Mutating a Three-Helix Minibinder Against a DUF2007 Domain-Containing Protein

The target is a DUF2007 domain-containing protein from Bacteroidales; the sequence shown may be one domain of it.

Target sequence: MENWVSVFTTTSELEAGIVKDLLDEAGIPAVILNQKDSSYQTFGDISVMVSRDDQEEAKKVIKDYYDRE

Starting minibinder sequence, the first parent sequence: DDDEAREKIEERIADLEDVPIEVRKIIERIKSNPKNKKKYFRKAKLTLRRAMKMVTELLKAVRKNKDLRDLEDEVIDILEAFRSLWKELLKAA

Co-folded model of the target and the binder:
Amino acid sequence: MENWVSVFTTTSELEAGIVKDLLDEAGIPAVILNQKDSSYQTFGDISVMVSRDDQEEAKKVIKDYYDRE
Amino acid sequence: DDDEAREKIEERIADLEDVPIEVRKIIERIKSNPKNKKKYFRKAKLTLRRAMKMVTELLKAVRKNKDLRDLEDEVIDILEAFRSLWKELLKAA
Repeated sequence: MENWVSVFTTTSELEAGIVKDLLDEAGIPAVILNQKDSSYQTFGDISVMVSRDDQEEAKKVIKDYYDRE
Repeated sequence: DDDEAREKIEERIADLEDVPIEVRKIIERIKSNPKNKKKYFRKAKLTLRRAMKMVTELLKAVRKNKDLRDLEDEVIDILEAFRSLWKELLKAA
């Protein structure tokens, strides 16, 4: 994961999948890192990860998606 | 092991049960805000498409495991609600 960075974090598996699909549509490869699988109940962080080279573009795509205007 | 699998399935069901409410809110925004119609249509489409993929995978999982078959009807009901919403969304476009 050295070249991969988190650009979005959520507790919802559905929301993470939506963001991944959003990035796929923009041509940005993304993977989901789900930390809910421990036997100890975690806080449920699910991260959408992209290449460091794509970080700024991915953040812009996500911000535009969530802007209400 | 089976208890863990069931818990994960039930958690996914809970996440998906709210989708119709969320999508209907977006459809209302499409109707009330025509200058942002394309943005809201995209939001509803992405939400519903991912949700339908997830519920389809859930249905396959529930059908393969006898210990989960009691959940099949609930998953089918969710899938049918999503199919109905997809038609509603296309009419709003």

All structures and binding outcomes described here are computed, and none has been measured in a laboratory.

Step 1. The mutations R12K and K39E are made together, in helix 1 and helix 2 of the binder. The modelled interface deteriorates sharply, so the parent sequence stays as it is. In the parent, Arg12 packs against the target's Glu13 and forms a salt bridge with it; Lys12 keeps only the salt bridge. Lys39 hydrogen-bonds to the backbone of the target's Asp64 and Asp67, whereas Glu39 turns to a salt bridge with the target's Arg68. A likely reason for the loss is that a negative side chain sits poorly near Asp64, Asp67 and Glu69, but the pair does not show which mutation matters more.

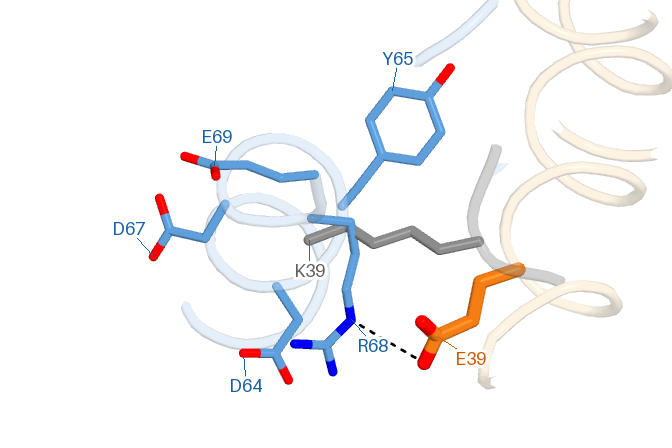
Close-up of K39E, with the old side chain in gray, the new one in orange, and the target's Asp64, Tyr65, Asp67, Arg68 and Glu69 in blue. Each close-up shows one of several predicted models, with close polar atoms joined by dashes; the discussion ignores those that don't recur across predictions.

Step 2. The mutation R42N shortens a side chain in helix 2 and removes its charge. Predicted binding is about the same, and Arg42 is retained. Arg42 forms a salt bridge with the target's Glu25, while Asn42 makes only slight contact there. Meanwhile the binder's Lys45 gains a salt bridge with the same glutamate, which may compensate for the lost charge.

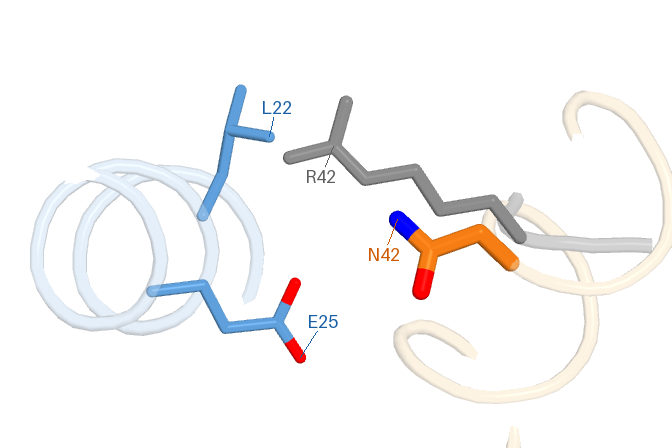
Close-up of R42N beside the target's Leu22 and Glu25.

Step 3. The mutation E4A replaces a charged residue in helix 1 with a small, neutral one. It is expected neither to help nor to hurt noticeably, and it is not carried forward. Neither Glu4 nor Ala4 has a steady contact with the target, which fits the flat result. A salt bridge between the binder's Glu11 and the target's Lys36 does disappear from the model, apparently at little cost.

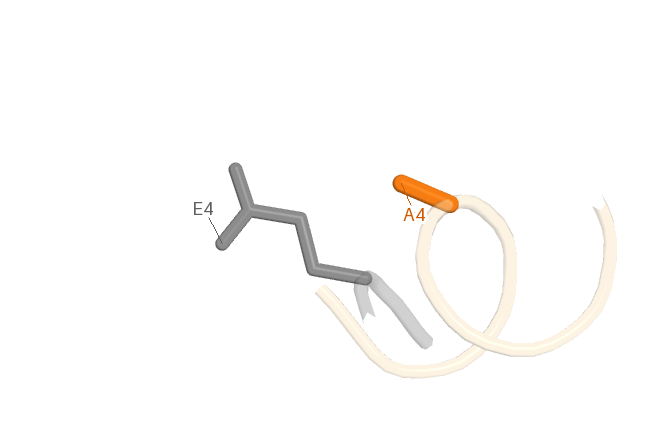
Close-up of E4A, with no target residue close enough to be drawn.

Step 4. The mutation R42L returns to position 42, this time with a greasy side chain. It is predicted to strengthen binding, and R42L becomes part of the new parent sequence. Leu42 gives up the salt bridge of Arg42 with the target's Glu25 and packs on the target's Tyr65 instead. The binder's Lys45 takes up a salt bridge with Glu25, as it does beside Asn42 in step 2. Packing a nonpolar side chain against an aromatic ring is therefore a plausible source of the gain. The Glu11 salt bridge with Lys36 is lost, as is a close approach of two like charges, the binder's Arg29 and the target's Arg68.

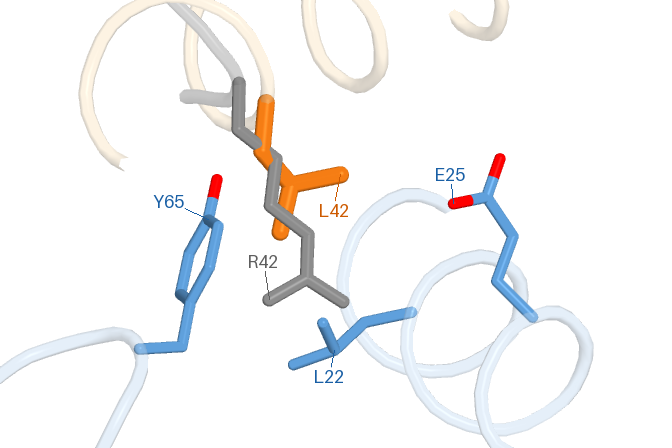
Close-up of R42L beside the target's Leu22, Glu25 and Tyr65.

Step 5. The mutations I21A, in helix 1, and D77S, in helix 3, are tested together on the new parent. The prediction shows no clear change, and neither is kept. None of the four side chains, old or new, has a steady contact with the target, so a flat result is unsurprising.

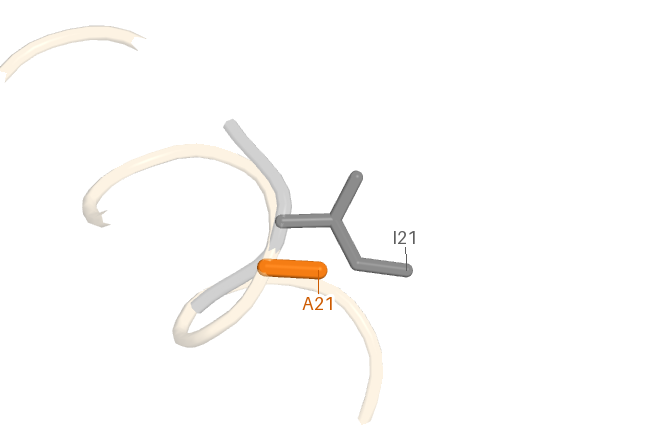
Close-up of I21A, with no target residue close enough to be drawn.

Step 6. The mutations K45R, in helix 2, and K87A, in helix 3, are made together. The double mutant comes out ahead in the prediction, and both mutations enter the parent sequence. Arg45 preserves the positive charge of Lys45 and its salt bridge with the target's Glu25, while the binder's Arg49 loses its own salt bridge with that residue. Position 87 has no steady target contact before or after. The contacts do not explain the gain, and it cannot be assigned to either mutation alone.

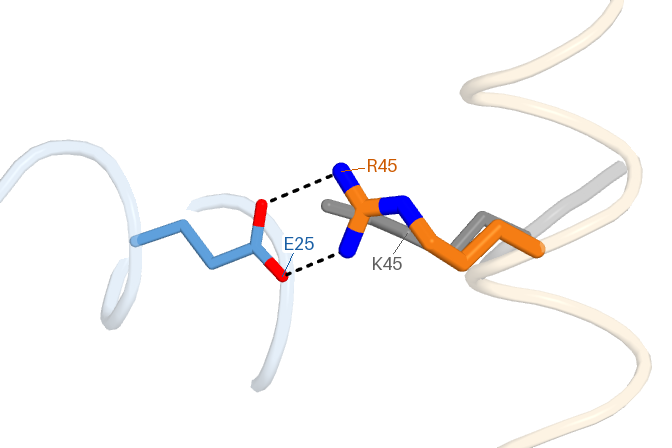
Close-up of K45R beside the target's Glu25.

Step 7. The mutation T47I puts a larger, fully nonpolar side chain in helix 2. It is predicted to weaken binding, so Thr47 remains. Both residues pack on the target's Ile18, and the binder's Asp15 and Leu16 even gain contacts, with Asp15 hydrogen-bonding to the target's Ser12 and both residues packing on its Leu14. In exchange, Lys39 loses its hydrogen bonds to the backbone of Asp64 and Asp67, and Leu42 loses its packing on Tyr65. The extra bulk of isoleucine may disturb the fit of the helix.

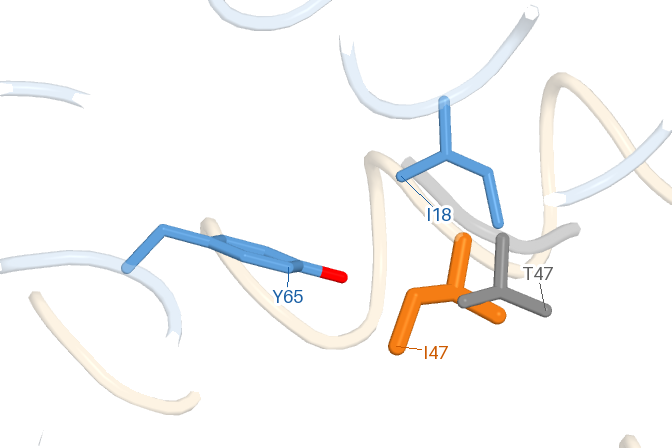
Close-up of T47I beside the target's Ile18 and Tyr65.

Step 8. The mutations K8R and D15Q are paired in helix 1. The modelled interface neither improves nor deteriorates appreciably, and the parent sequence stands. Lys8 forms a salt bridge with the target's Asp37, but Arg8 is only loosely placed near Lys36 and Asp37. Asp15 has no steady contact, while Gln15 hydrogen-bonds to the target's Ser12. The binder's Arg49 also regains a salt bridge with Glu25. These gains and losses may roughly cancel.

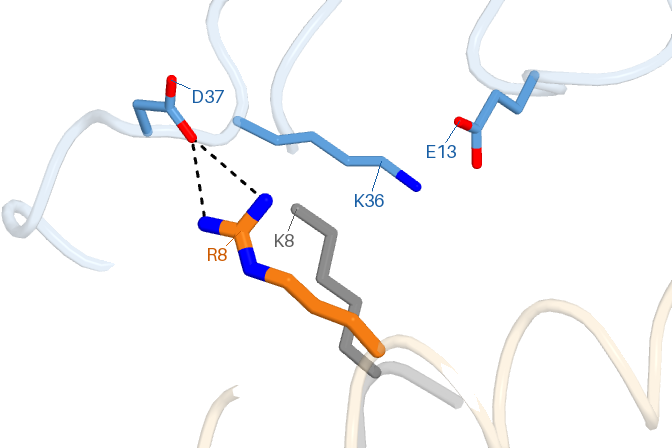
Close-up of K8R beside the target's Glu13, Lys36 and Asp37.

Step 9. The mutations L42V and L46K alter two neighboring greasy positions in helix 2. The pair comes out far behind in the prediction and is dropped. In the parent, Leu42 packs on the target's Tyr65, and Leu46 packs on its Asp21, Leu22 and Tyr65. With both mutations, the model no longer places the binder reliably, so no new contacts can be read. A charged lysine probably suits the nonpolar surface of Leu22 and Tyr65 poorly, though the separate effect of L42V remains unknown.

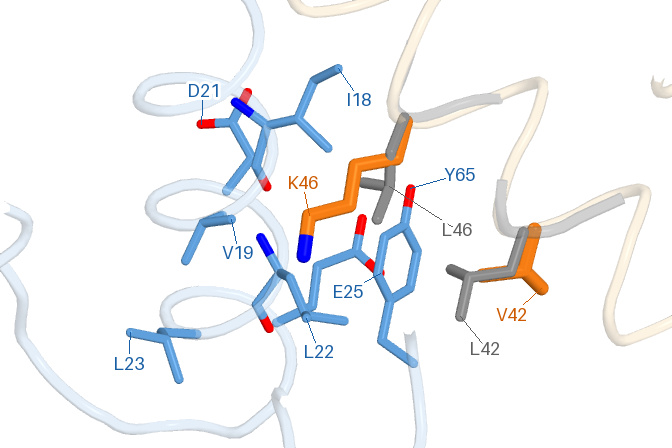
Close-up of L46K and L42V, laid onto the earlier design's pose, with the target's Ile18, Val19, Asp21, Leu22, Leu23, Glu25 and Tyr65.

Step 10. The mutations R45H and M54F are made together in helix 2. Together they are expected to hurt binding badly, and the parent sequence is unchanged. Arg45 forms a salt bridge with the target's Glu25; His45 has no steady target contact, although Arg49 gains a salt bridge with that glutamate. Phe54 still packs on the target's Glu13 and Leu14, as Met54 does. Leu42, however, loses its packing on Tyr65. Histidine is smaller than arginine and less reliably charged, which may contribute, but the two mutations are not separated.

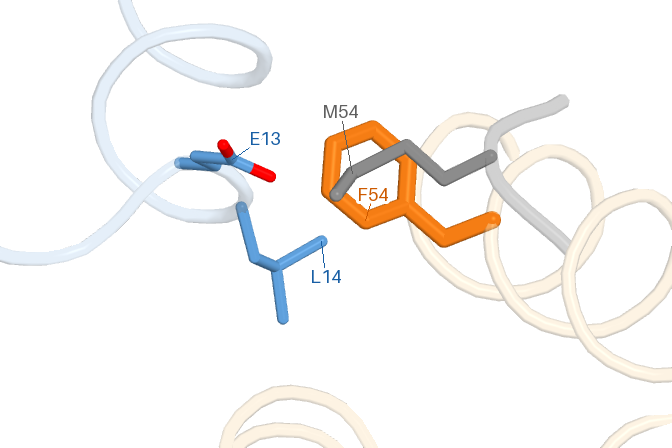
Close-up of M54F beside the target's Glu13 and Leu14.

Step 11. The mutation K8R is now tested alone. Predicted binding stays about level, and Lys8 is kept. As in step 8, Arg8 loses the salt bridge with the target's Asp37 and lies only loosely near Lys36 and Asp37. This contact at the edge of helix 1 seems to contribute little, since losing it changes so little.

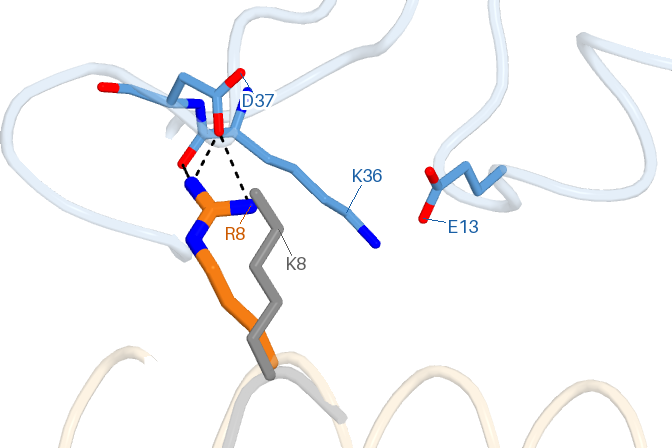
Close-up of K8R beside the target's Glu13, Lys36 and Asp37.

Step 12. The mutation D15Q, the other half of the earlier pair, is also tested alone. It makes no appreciable difference to the prediction and is not adopted. Asp15 has no steady target contact, and Gln15 makes only slight contact with the target's Ser12, Glu13 and Leu14. The hydrogen bond to Ser12 seen in step 8 does not reappear, so that contact looks unreliable.

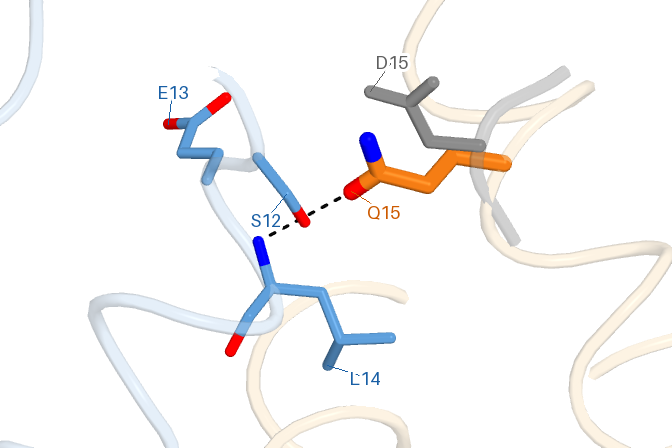
Close-up of D15Q beside the target's Ser12, Glu13 and Leu14.

Step 13. The mutation E4A is repeated, now on the parent sequence from step 6. Again the modelled interface is essentially as good as before, and Glu4 stays. Position 4 has no steady target contact with either residue. The binder's Tyr40 gains a hydrogen bond to the target's Glu69, but this brings no visible benefit.

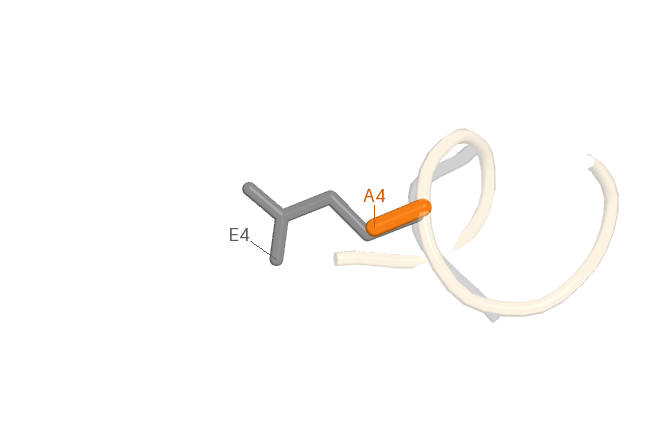
Close-up of E4A on the later parent, with no target residue close enough to be drawn.

Step 14. The mutation A61Q places a longer, polar side chain in helix 2. The predicted effect is negligible, and Ala61 is retained. Neither residue has a steady contact with the target, and no other contact changes, which is consistent with a position outside the interface.

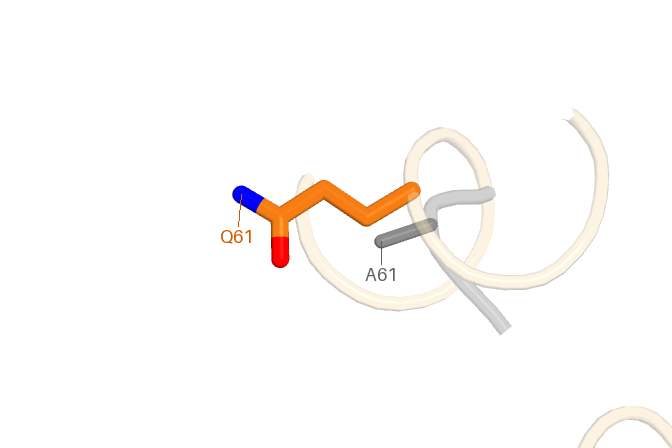
Close-up of A61Q, with no target residue close enough to be drawn.

Step 15. The mutation Y40N replaces an aromatic residue in helix 2 with a smaller polar one. Binding is predicted to hold steady, and the mutation is not carried forward. Tyr40 hydrogen-bonds to the backbone of the target's Arg68 in the starting design, but it has no steady contact in the current parent, and neither does Asn40. The binder's Lys43 loses its hydrogen bond to the backbone of Tyr65, evidently without a large penalty.

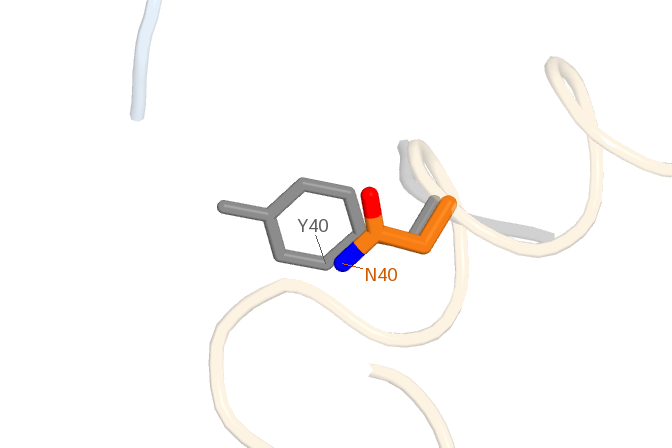
Close-up of Y40N, with no target residue close enough to be drawn.

Step 16. The mutation R50H is made at the middle of the helix 2 interface. It comes out behind in the prediction, so Arg50 remains. Arg50 packs on the target's Leu14, Gly17 and Ile18 and forms a salt bridge with its Asp21. His50 still packs on Leu14 and Gly17, but it loses Ile18 and has a hydrogen bond to Asp21 in place of the salt bridge. The shorter, less reliably charged side chain probably cannot do both jobs as well.

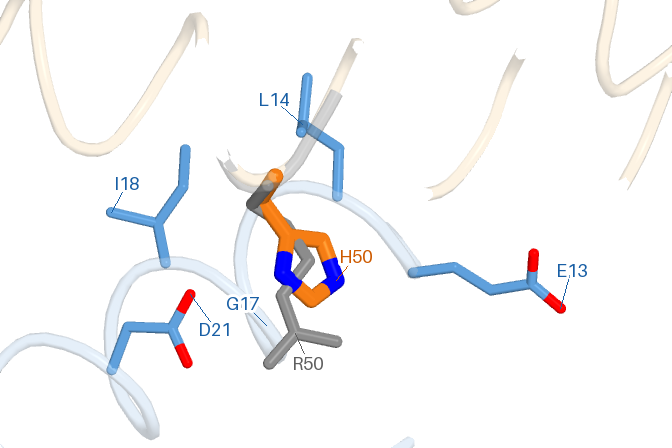
Close-up of R50H beside the target's Glu13, Leu14, Gly17, Ile18 and Asp21.

Step 17. The mutations R29Y, in helix 1, and R50I, in helix 2, are made together. The modelled interface deteriorates severely, and neither is accepted. Arg29 has no steady target contact in the parent, while Arg50 has the packing and salt bridge described in step 16. The double mutant has no reliable modelled placement, so its contacts cannot be interpreted. Isoleucine could still offer nonpolar packing but cannot pair with Asp21, a plausible part of the loss; the share due to R29Y is unknown.

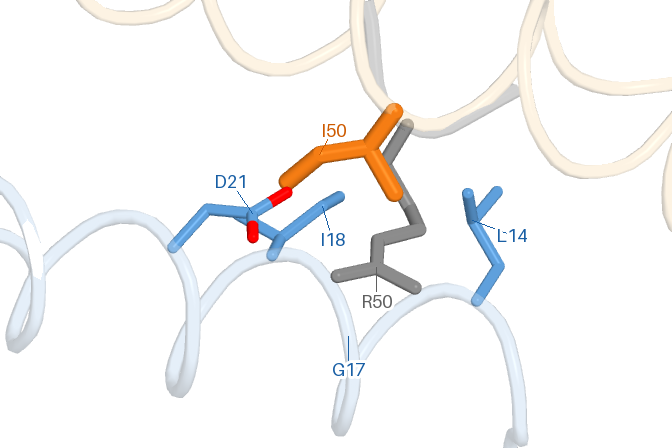
Close-up of R50I, laid onto the earlier design's pose, with the target's Leu14, Gly17, Ile18 and Asp21.

The overall best design in these predictions is the parent sequence from step 6, which differs from the start by R42L, K45R and K87A.

Final sequence: DDDEAREKIEERIADLEDVPIEVRKIIERIKSNPKNKKKYFLKARLTLRRAMKMVTELLKAVRKNKDLRDLEDEVIDILEAFRSLWAELLKAA

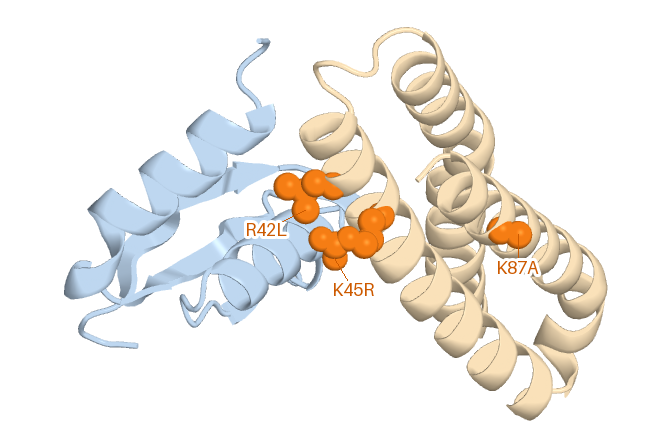
The whole final complex, with the target in pale blue, the binder in pale orange, and the side chains that differ from the start as orange spheres.

What this target wants from a binder

The predictions favor a binder whose helix 2 carries most of the interface, mixing greasy and positively charged side chains. Around the target's Leu22 and Tyr65, they favor leucine at positions 42 and 46. Leucine at 42 outperforms both arginine and asparagine; lysine at 46 is best avoided, though it was tested only alongside L42V.

Position 50 calls for a side chain that is both long and positive, able to pack on Leu14, Gly17 and Ile18 while pairing with Asp21. Histidine alone is predicted to be worse, and isoleucine fails in a pair. Position 45 suits a positive residue facing Glu25; histidine there appears only in a failed pair. At position 39, lysine reaches the backbone of Asp64 and Asp67, and a negative residue looks risky, again on the evidence of a pair.

Threonine is favored over bulkier isoleucine at position 47, near Ile18. Methionine at 54 packs well on Glu13 and Leu14, while phenylalanine there has not been judged alone. Positions 4, 8, 15, 40 and 61 tolerate the single mutations tried, so they offer freedom but little predicted gain.